# Designing a minibinder against microsporidian PSF1

PSF1 is a subunit of the GINS complex, which takes part in DNA replication. The target here is a microsporidian PSF1, or possibly one domain of it. The binding site is a mostly helical surface near its N terminus, where nonpolar side chains lie among arginines and glutamates.

Target sequence: MLFGEAGLCLLEDLRSDVLRPYRRLEIKAIEGENEHLDARMEEIKQLAGSGISEELSVNYVMMKYFKERNERILRSYKFHRSAALFDSFFSKKKTVGMLSHEEEEHAEKYSNMLREYLEPFKHIDFTVQAPPVQFFVQVITLRDCGVVMDEGDLIELKKDRIYFMKKNAIVHLIDSGFVRII

Starting binder, 94 residues: RRRRRRRRAAVELAIKFLKDLKKLDERFWDNDDDDDDDIFEELKFYLKIKNGFMEFFNDGDDDGLVDIFDLFEELNDFDFDDFDRDELERILRR

Predicted complex (target, then binder):
């Protein structure tokens, strides 16, 4: 695998909305590239001593840029995977063989948390409506709504104000037309 | 003297390459959706040039310089007279 090709594989996955198998070999290759770059950058520092030639400075800058580029690719890949995994809970996509061990643990924890959240409503069939993806919504009050309970906190909703709060705390106000989602 | 001139040419070529790659990366990360496939194909081509520079600078041998020039001919043109030294200084300060 040529230097930098593993990063292209991750960038290719970043362009897809479809969850693909976890690229553990490419991630390991990118981490190895960064270790090599760090070693070479340290050698340049030792060679520079009290001064640096233009050749050494260009070489150092190039290696530093590629290391930072690799780090950005890895962070973006991790974020992309987390978002795609989150979406898979609502699309019923199969994830068998596609997740890392860490991703499987995260998926199980999230699934357990969602099951506990829906426990009071387990006797009601929600298959007609997709489970809500958002727990928080931004709303504007169209009139004074009084006080609502949001996670044990009492919040006074005044007319013509914008609030960011859990949707389930104000569903009755949305249905009544007192509050509008924006 | 010949080696010094070739190493200077490699340095100037590396600076142009880094400038062009940085612009291409900025286009990719800014999410201009219309040209994503074109940007990706250009990134693949720039990887071949990057590997040429890595071999040259790691090996310290003039043979890597020949590979770099061959790759740059595939890019169709470079011009040492248009080289922007102010841009290098900005890159080096980061």
């Amino acid at each position: 695998m040529l230097f930098g090709e593993a990063g292209l594989c991750l960038l290719e996955d970043l362009r897809s909305d479809v969850l693909r198998p976890y690229r553990r070999l490419e991630i390991k290759a990118i981490e190895g590239e960064n270790e090599h770059l760090d070693a070479r950058m340290e050698e340049i520092k030792q060679l520079a001593g009290s001064g640096i030639s233009e050749e050494l400075s260009v070489n150092y800058v190039m290696m530093k840029y590629f290391k930072e580029r690799n780090e950005r690719i890895l962070r973006s890949y991790k974020f992309h995977r987390s978002a795609a995994l989150f979406d898979s809970f609502f699309s019923k996509k199969k994830t068998v063989g596609m997740l890392s061990h860490e991703e499987e643990e995260h998926a199980e924890k999230y699934s357990n948390m969602l099951r506990e959240y829906l426990e009071p409503f387990k006797h009601i069939d929600f298959t007609v409506q997709a489970p809500p993806v958002q727990f928080f919504v931004q709303v504007i009050t169209l009139r004074d709504c009084g006080v609502v309970m949001d996670e044990g906190d009492l919040i006074e909703l005044k007319k013509d104000r914008i609030y960011f709060m859990k949707k389930n705390a104000i569903v009755h106000l949305i249905d009544s037309g007192f509050v509008r989602i924006i | 003297r010949r080696r010094r001139r070739r190493r200077r040419a490699a340095v100037e070529l590396a600076i142009k390459f880094l400038k062009d790659l940085k612009k291409l990366d900025e286009r990719f990360w800014d999410n201009d959706d219309d040209d994503d496939d074109d940007i990706f194909e250009e990134l693949k081509f720039y990887l071949k040039i990057k590997n040429g520079f890595m071999e040259f600078f790691n090996d310290g041998d003039d043979d890597g310089l020949v590979d770099i020039f061959d790759l740059f001919e595939e890019l169709n043109d470079f011009d040492f007279d248009d080289f922007d030294r102010d841009e290098l200084e900005r890159i080096l300060r980061r």

All structures and outcomes here come from a predictive model, so real binding may differ. Each trial modifies the best design so far and is compared with it.

## Trial 1: L21I, F40Y and R94H

With L21I, F40Y and R94H, the binder is predicted to bind far more weakly, and the starting design stays. Originally, binder Leu21 rests against target Tyr65 and Phe66, Phe40 covers target Leu8, Leu11, Glu12 and Arg15, and Arg94 makes a backbone hydrogen bond to target Lys64. The variant has no reliable placement, so no single change can be blamed.

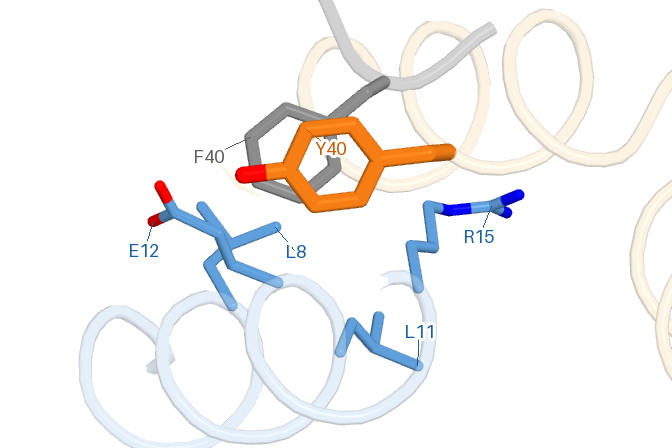
F40Y beside target Leu8, Leu11, Glu12 and Arg15, with the old side chain gray, the new one orange and target residues blue. The close-ups each come from a single predicted structure, whose polar contacts are dashed; only those that persist from model to model count as bonds in the text.

## Trial 2: L47V

The calculation favors L47V, which is carried forward. In the binder's second helix, Leu47 touches target Leu8, whereas valine meets both Leu8 and Gly4. Glycine has no side chain, so a compact group may nestle against the backbone there more easily.

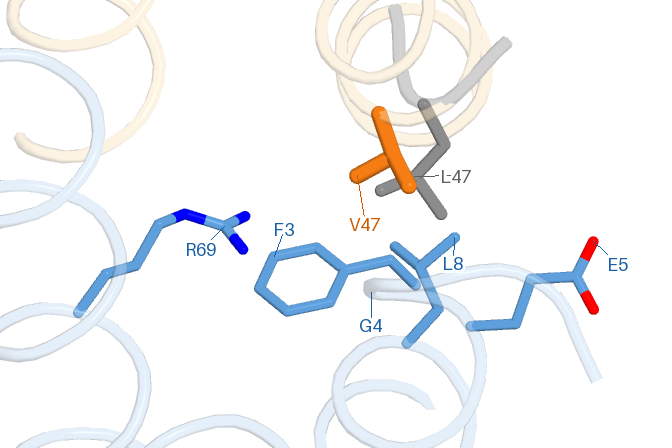
L47V near target Phe3, Gly4, Leu8 and Arg69.

## Trial 3: W29D and N58D

W29D with N58D is strongly disfavored by the calculation and is dropped. Binder Trp29 spans target Leu11, Leu14, Arg72, Ile73 and Ser76, while Asn58 hydrogen-bonds to target Arg40. The model cannot place the variant with confidence. A small, charged aspartate could hardly replace tryptophan's broad ring, making W29D the likelier cause, though neither change is isolated.

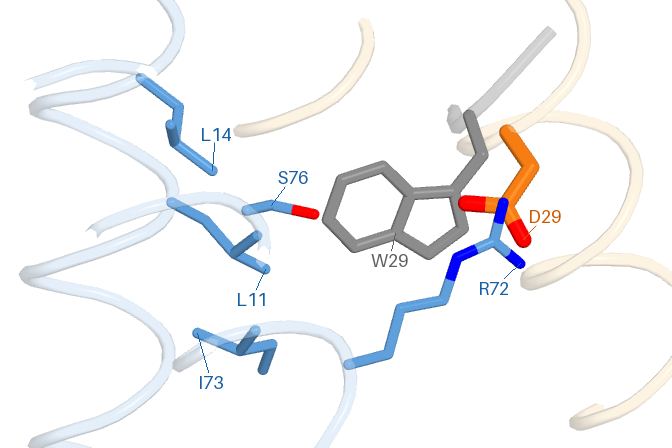
W29D, overlaid on the earlier pose, with target Leu11, Leu14, Arg72, Ile73 and Ser76.

## Trial 4: F28Y

The F28Y variant is predicted to bind more weakly and is set aside. Both rings lie against target Leu11 and Arg15 from the binder's first helix, and tyrosine adds a hydrogen bond to the Leu11 backbone. The contacts alone do not explain the loss. Perhaps that bond fails to repay the cost of taking the hydroxyl out of water.

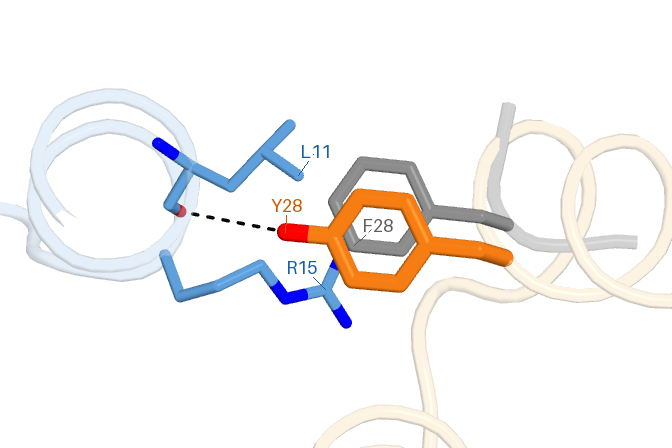
F28Y beside target Leu11 and Arg15.

## Trial 5: V11T, F28W and F57I

Together, V11T, F28W and F57I are favored by the calculation, and all are kept. Binder position 11 retains target Glu54 but trades Glu55 for Val58. Trp28 offers a larger ring to the same target Leu11 and Arg15. Binder position 57 leaves target Glu55, Asn59 and Met62 for Met63 and Arg40, making a backbone hydrogen bond with the latter. The whole binder also shifts, so the gain may reflect better overall seating.

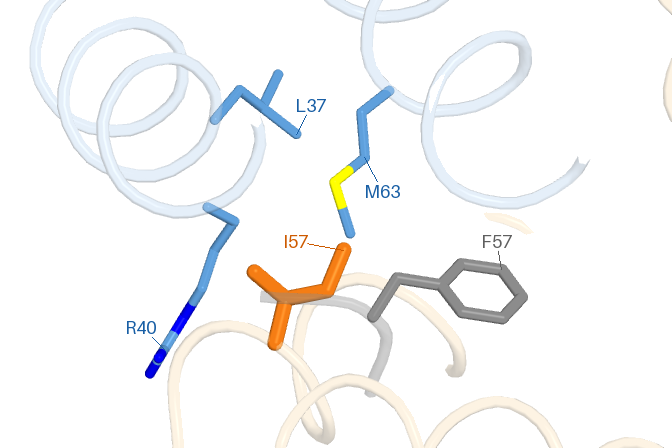
F57I with target Leu37, Arg40 and Met63, the old binder overlaid on the new pose.

## Trial 6: F40M and K50F

A binder carrying F40M and K50F is predicted to bind more tightly and becomes the best design so far. Met40 preserves phenylalanine's contacts with target Leu8, Leu11 and Glu12. Binder Lys50 touches target Phe66 and forms a salt bridge with Glu33, but sits near the like-charged Arg69. As the pose shifts, Phe50 settles among target Phe3, Leu37, Met62 and Phe66. Filling this hydrophobic pocket and removing the repulsion plausibly outweigh the lost salt bridge, although F40M may contribute.

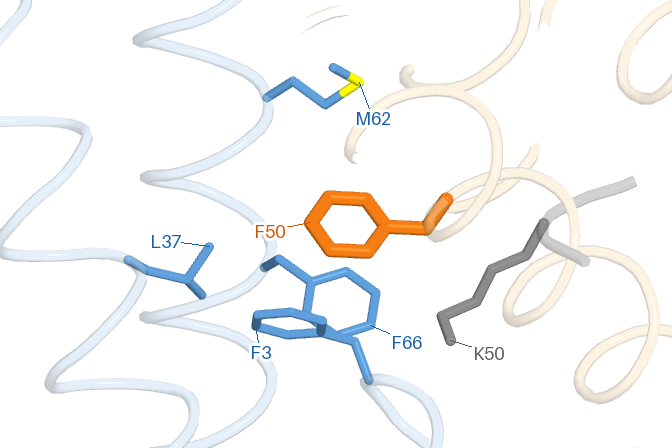
K50F among target Phe3, Leu37, Met62 and Phe66, the old binder overlaid on the new pose.

## Trial 7: R7D, L18Y and V47A

The calculation is essentially indifferent to R7D, L18Y and V47A, which are not adopted. Binder Arg7 lies against target Glu55, which aspartate only grazes. Tyr18 keeps leucine's contacts with target Val61 and Tyr65 but loses Met62, and Ala47 scarcely reaches target Gly4 and Leu8. These losses are either minor or offset, perhaps by binder Leu21 newly meeting target Arg69.

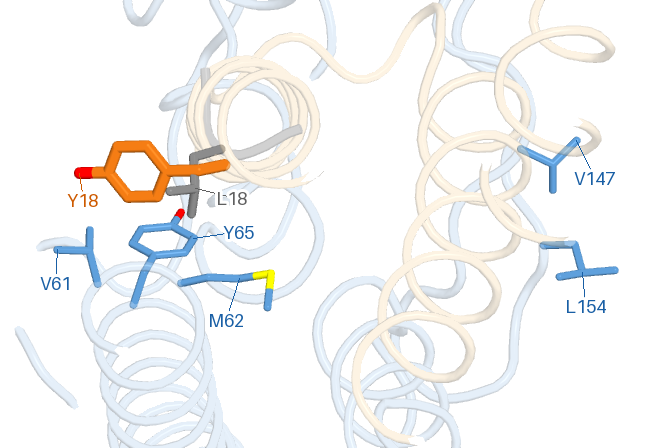
L18Y near target Val61, Met62 and Tyr65.

## Trial 8: K44R and F50T

Predicted binding weakens with K44R and F50T, so both are discarded. Binder Arg44 keeps lysine's contact with target Leu8 and adds a salt bridge to Glu12. Thr50 still touches target Phe3 and Phe66 but no longer reaches Leu37 or Met62. The underfilled pocket probably costs more than the new charge pair supplies.

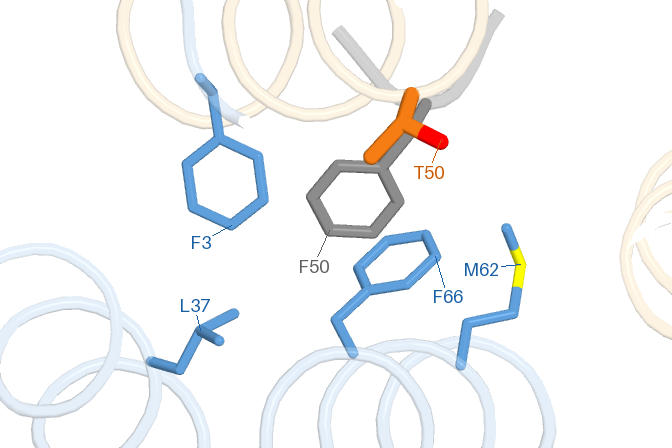
F50T among target Phe3, Leu37, Met62 and Phe66.

## Trial 9: R8Y, D36L and N51L

The combination R8Y, D36L and N51L is disfavored by the calculation and left behind. Binder position 8 only brushes target Glu54 either way. Leu36 gives up aspartate's salt bridge to target Arg15, and Leu51 stays against target Leu2 and Phe3 but loses asparagine's hydrogen bond to the Phe3 backbone. Leucine can supply neither polar interaction, which may account for the decline.

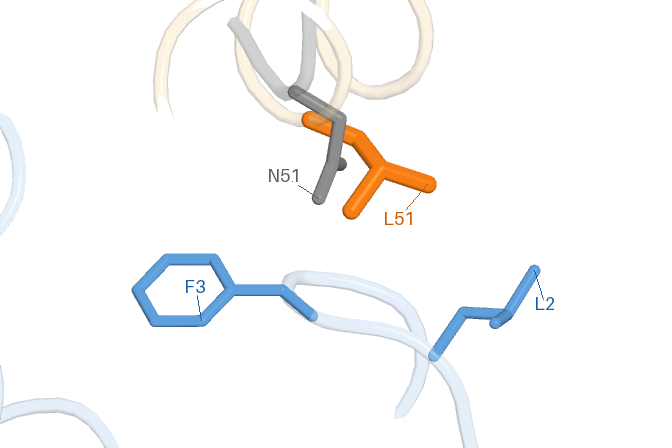
N51L beside target Leu2 and Phe3.

## Trial 10: K19T, V47M and F50M

K19T, V47M and F50M give a design predicted to bind more weakly, and none is retained. Binder position 19 loses a marginal contact with target Leu154. Met47 extends beyond target Gly4 and Leu8 to Arg69, and the pose shifts. Like threonine, Met50 keeps target Phe3 and Phe66 but misses Leu37 and Met62, again suggesting that the ring fills this pocket better.

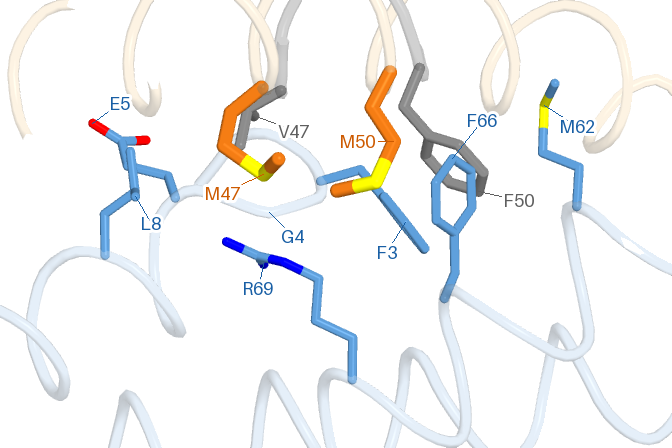
V47M and F50M near target Phe3, Gly4, Leu8, Met62, Phe66 and Arg69.

## Trial 11: I15K, D62F and I68V

The calculation favors I15K, D62F and I68V, and all are carried forward. Binder Ile15 touches target Val58. Lysine keeps that contact while adding a salt bridge to target Glu54, a combination suited to its long carbon chain and charged tip. Positions 62 and 68, in the binder's third helix, have no lasting target contact before or after. I15K is thus the most direct explanation, though the others could act through the fold.

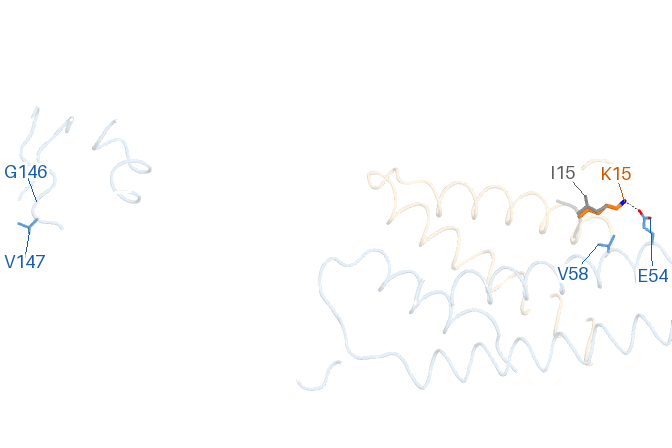
I15K beside target Glu54 and Val58.

## Trial 12: N31D, N58D and G64Y

Predicted binding is about the same with N31D, N58D and G64Y, so they are passed over. Binder positions 31 and 64 stay clear of the target. Asn58 by now only skims target His36 and Arg40, while aspartate forms a salt bridge with Arg40, to no evident net benefit. This tolerance of N58D, albeit in a later design, strengthens the suspicion against W29D in trial 3.

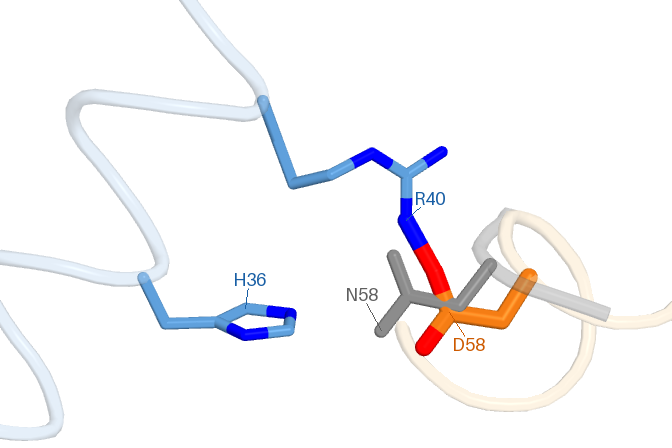
N58D near target His36 and Arg40.

## Trial 13: R7H, D33N and M54D

R7H, D33N and M54D leave the prediction roughly level and are not kept. Binder His7 adds a hydrogen bond to arginine's contact with target Glu55, and loop position 33 remains off the interface. Asp54 exchanges methionine's packing against target Phe3, Leu37 and Met63 for a hydrogen bond to His36. New contacts elsewhere, including binder Ile57 with target Met63, may compensate.

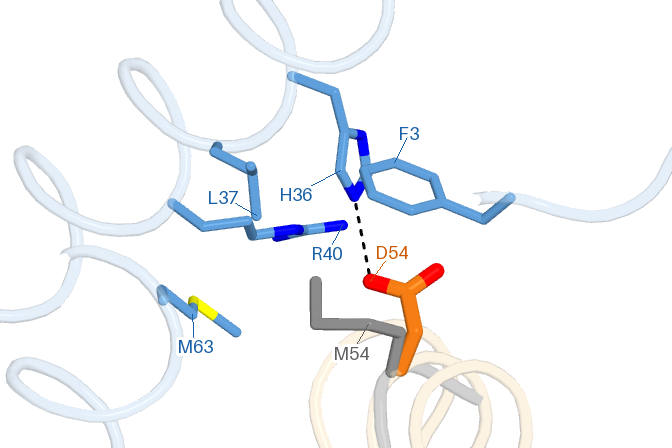
M54D near target Phe3, His36, Leu37 and Met63.

## Trial 14: N31D

On its own, N31D makes no clear difference to the calculation and is not adopted. Neither side chain in this binder loop engages the target consistently, which fits the neutral result.

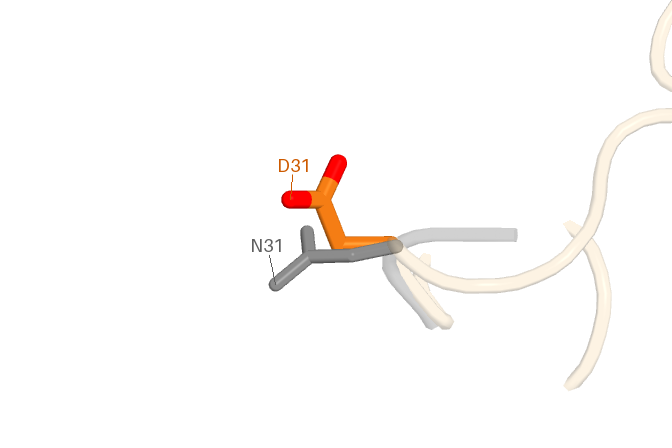
N31D, the old binder overlaid on the new pose, with no target residue close enough to draw.

## Trial 15: R6I

With R6I, predicted binding is effectively unchanged, so the binder keeps Arg6. Neither arginine nor isoleucine makes a sustained target contact from this early part of the first helix.

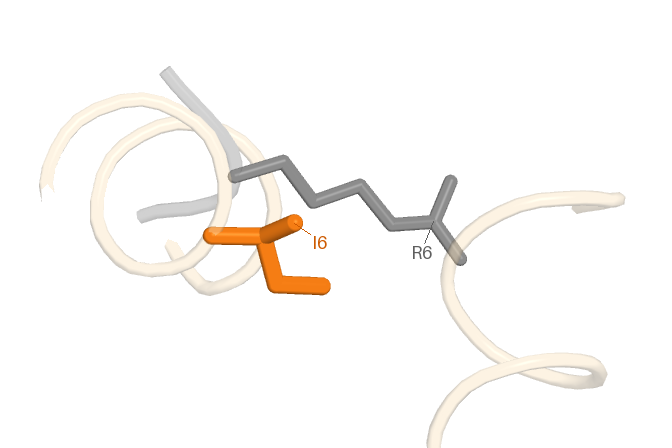
R6I, with no target residue close enough to draw.

## What the target wants from a binder

The best design overall comes from trial 11 and carries V11T, I15K, F28W, F40M, L47V, K50F, F57I, D62F and I68V. It is predicted to bind far more tightly than the start, with a confidently modelled interface.

Final sequence: RRRRRRRRAATELAKKFLKDLKKLDERWWDNDDDDDDDIMEELKFYVKIFNGFMEFINDGDFDGLVDVFDLFEELNDFDFDDFDRDELERILRR

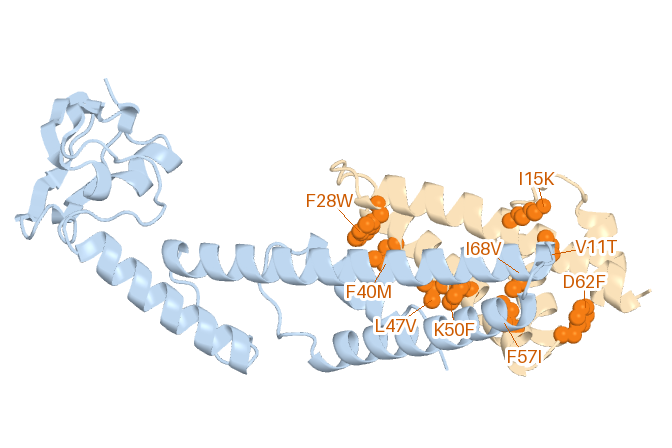
The final complex, with the target pale blue, the binder pale orange and side chains that differ from the start as orange spheres.

The predictions favor a hydrophobic interface carried by the binder's first two helices. They point to phenylalanine at binder position 50, among target Phe3, Leu37, Met62 and Phe66, and tryptophan at 29, across target Leu11, Leu14 and Ile73. Position 47 suits a compact valine beside target Gly4 and Leu8. Trp28 and Met40 fit the surface around target Leu8 to Arg15, while Leu18 and Leu21 cover target Tyr65.

Around this core, the favored designs match polar partners: binder Lys15 with target Glu54, Asp36 with Arg15, Asp25 with Tyr65 and Arg69, and Asn51 with the Phe3 backbone. Most of these preferences are inferred from contacts or grouped changes.

The calculations argue against tyrosine at binder position 28 and, less directly, against aspartate at 29, threonine or methionine at 50, and leucine at 36 or 51. An added hydrogen bond or salt bridge does not by itself assure a predicted gain, especially when nonpolar packing is given up alongside it.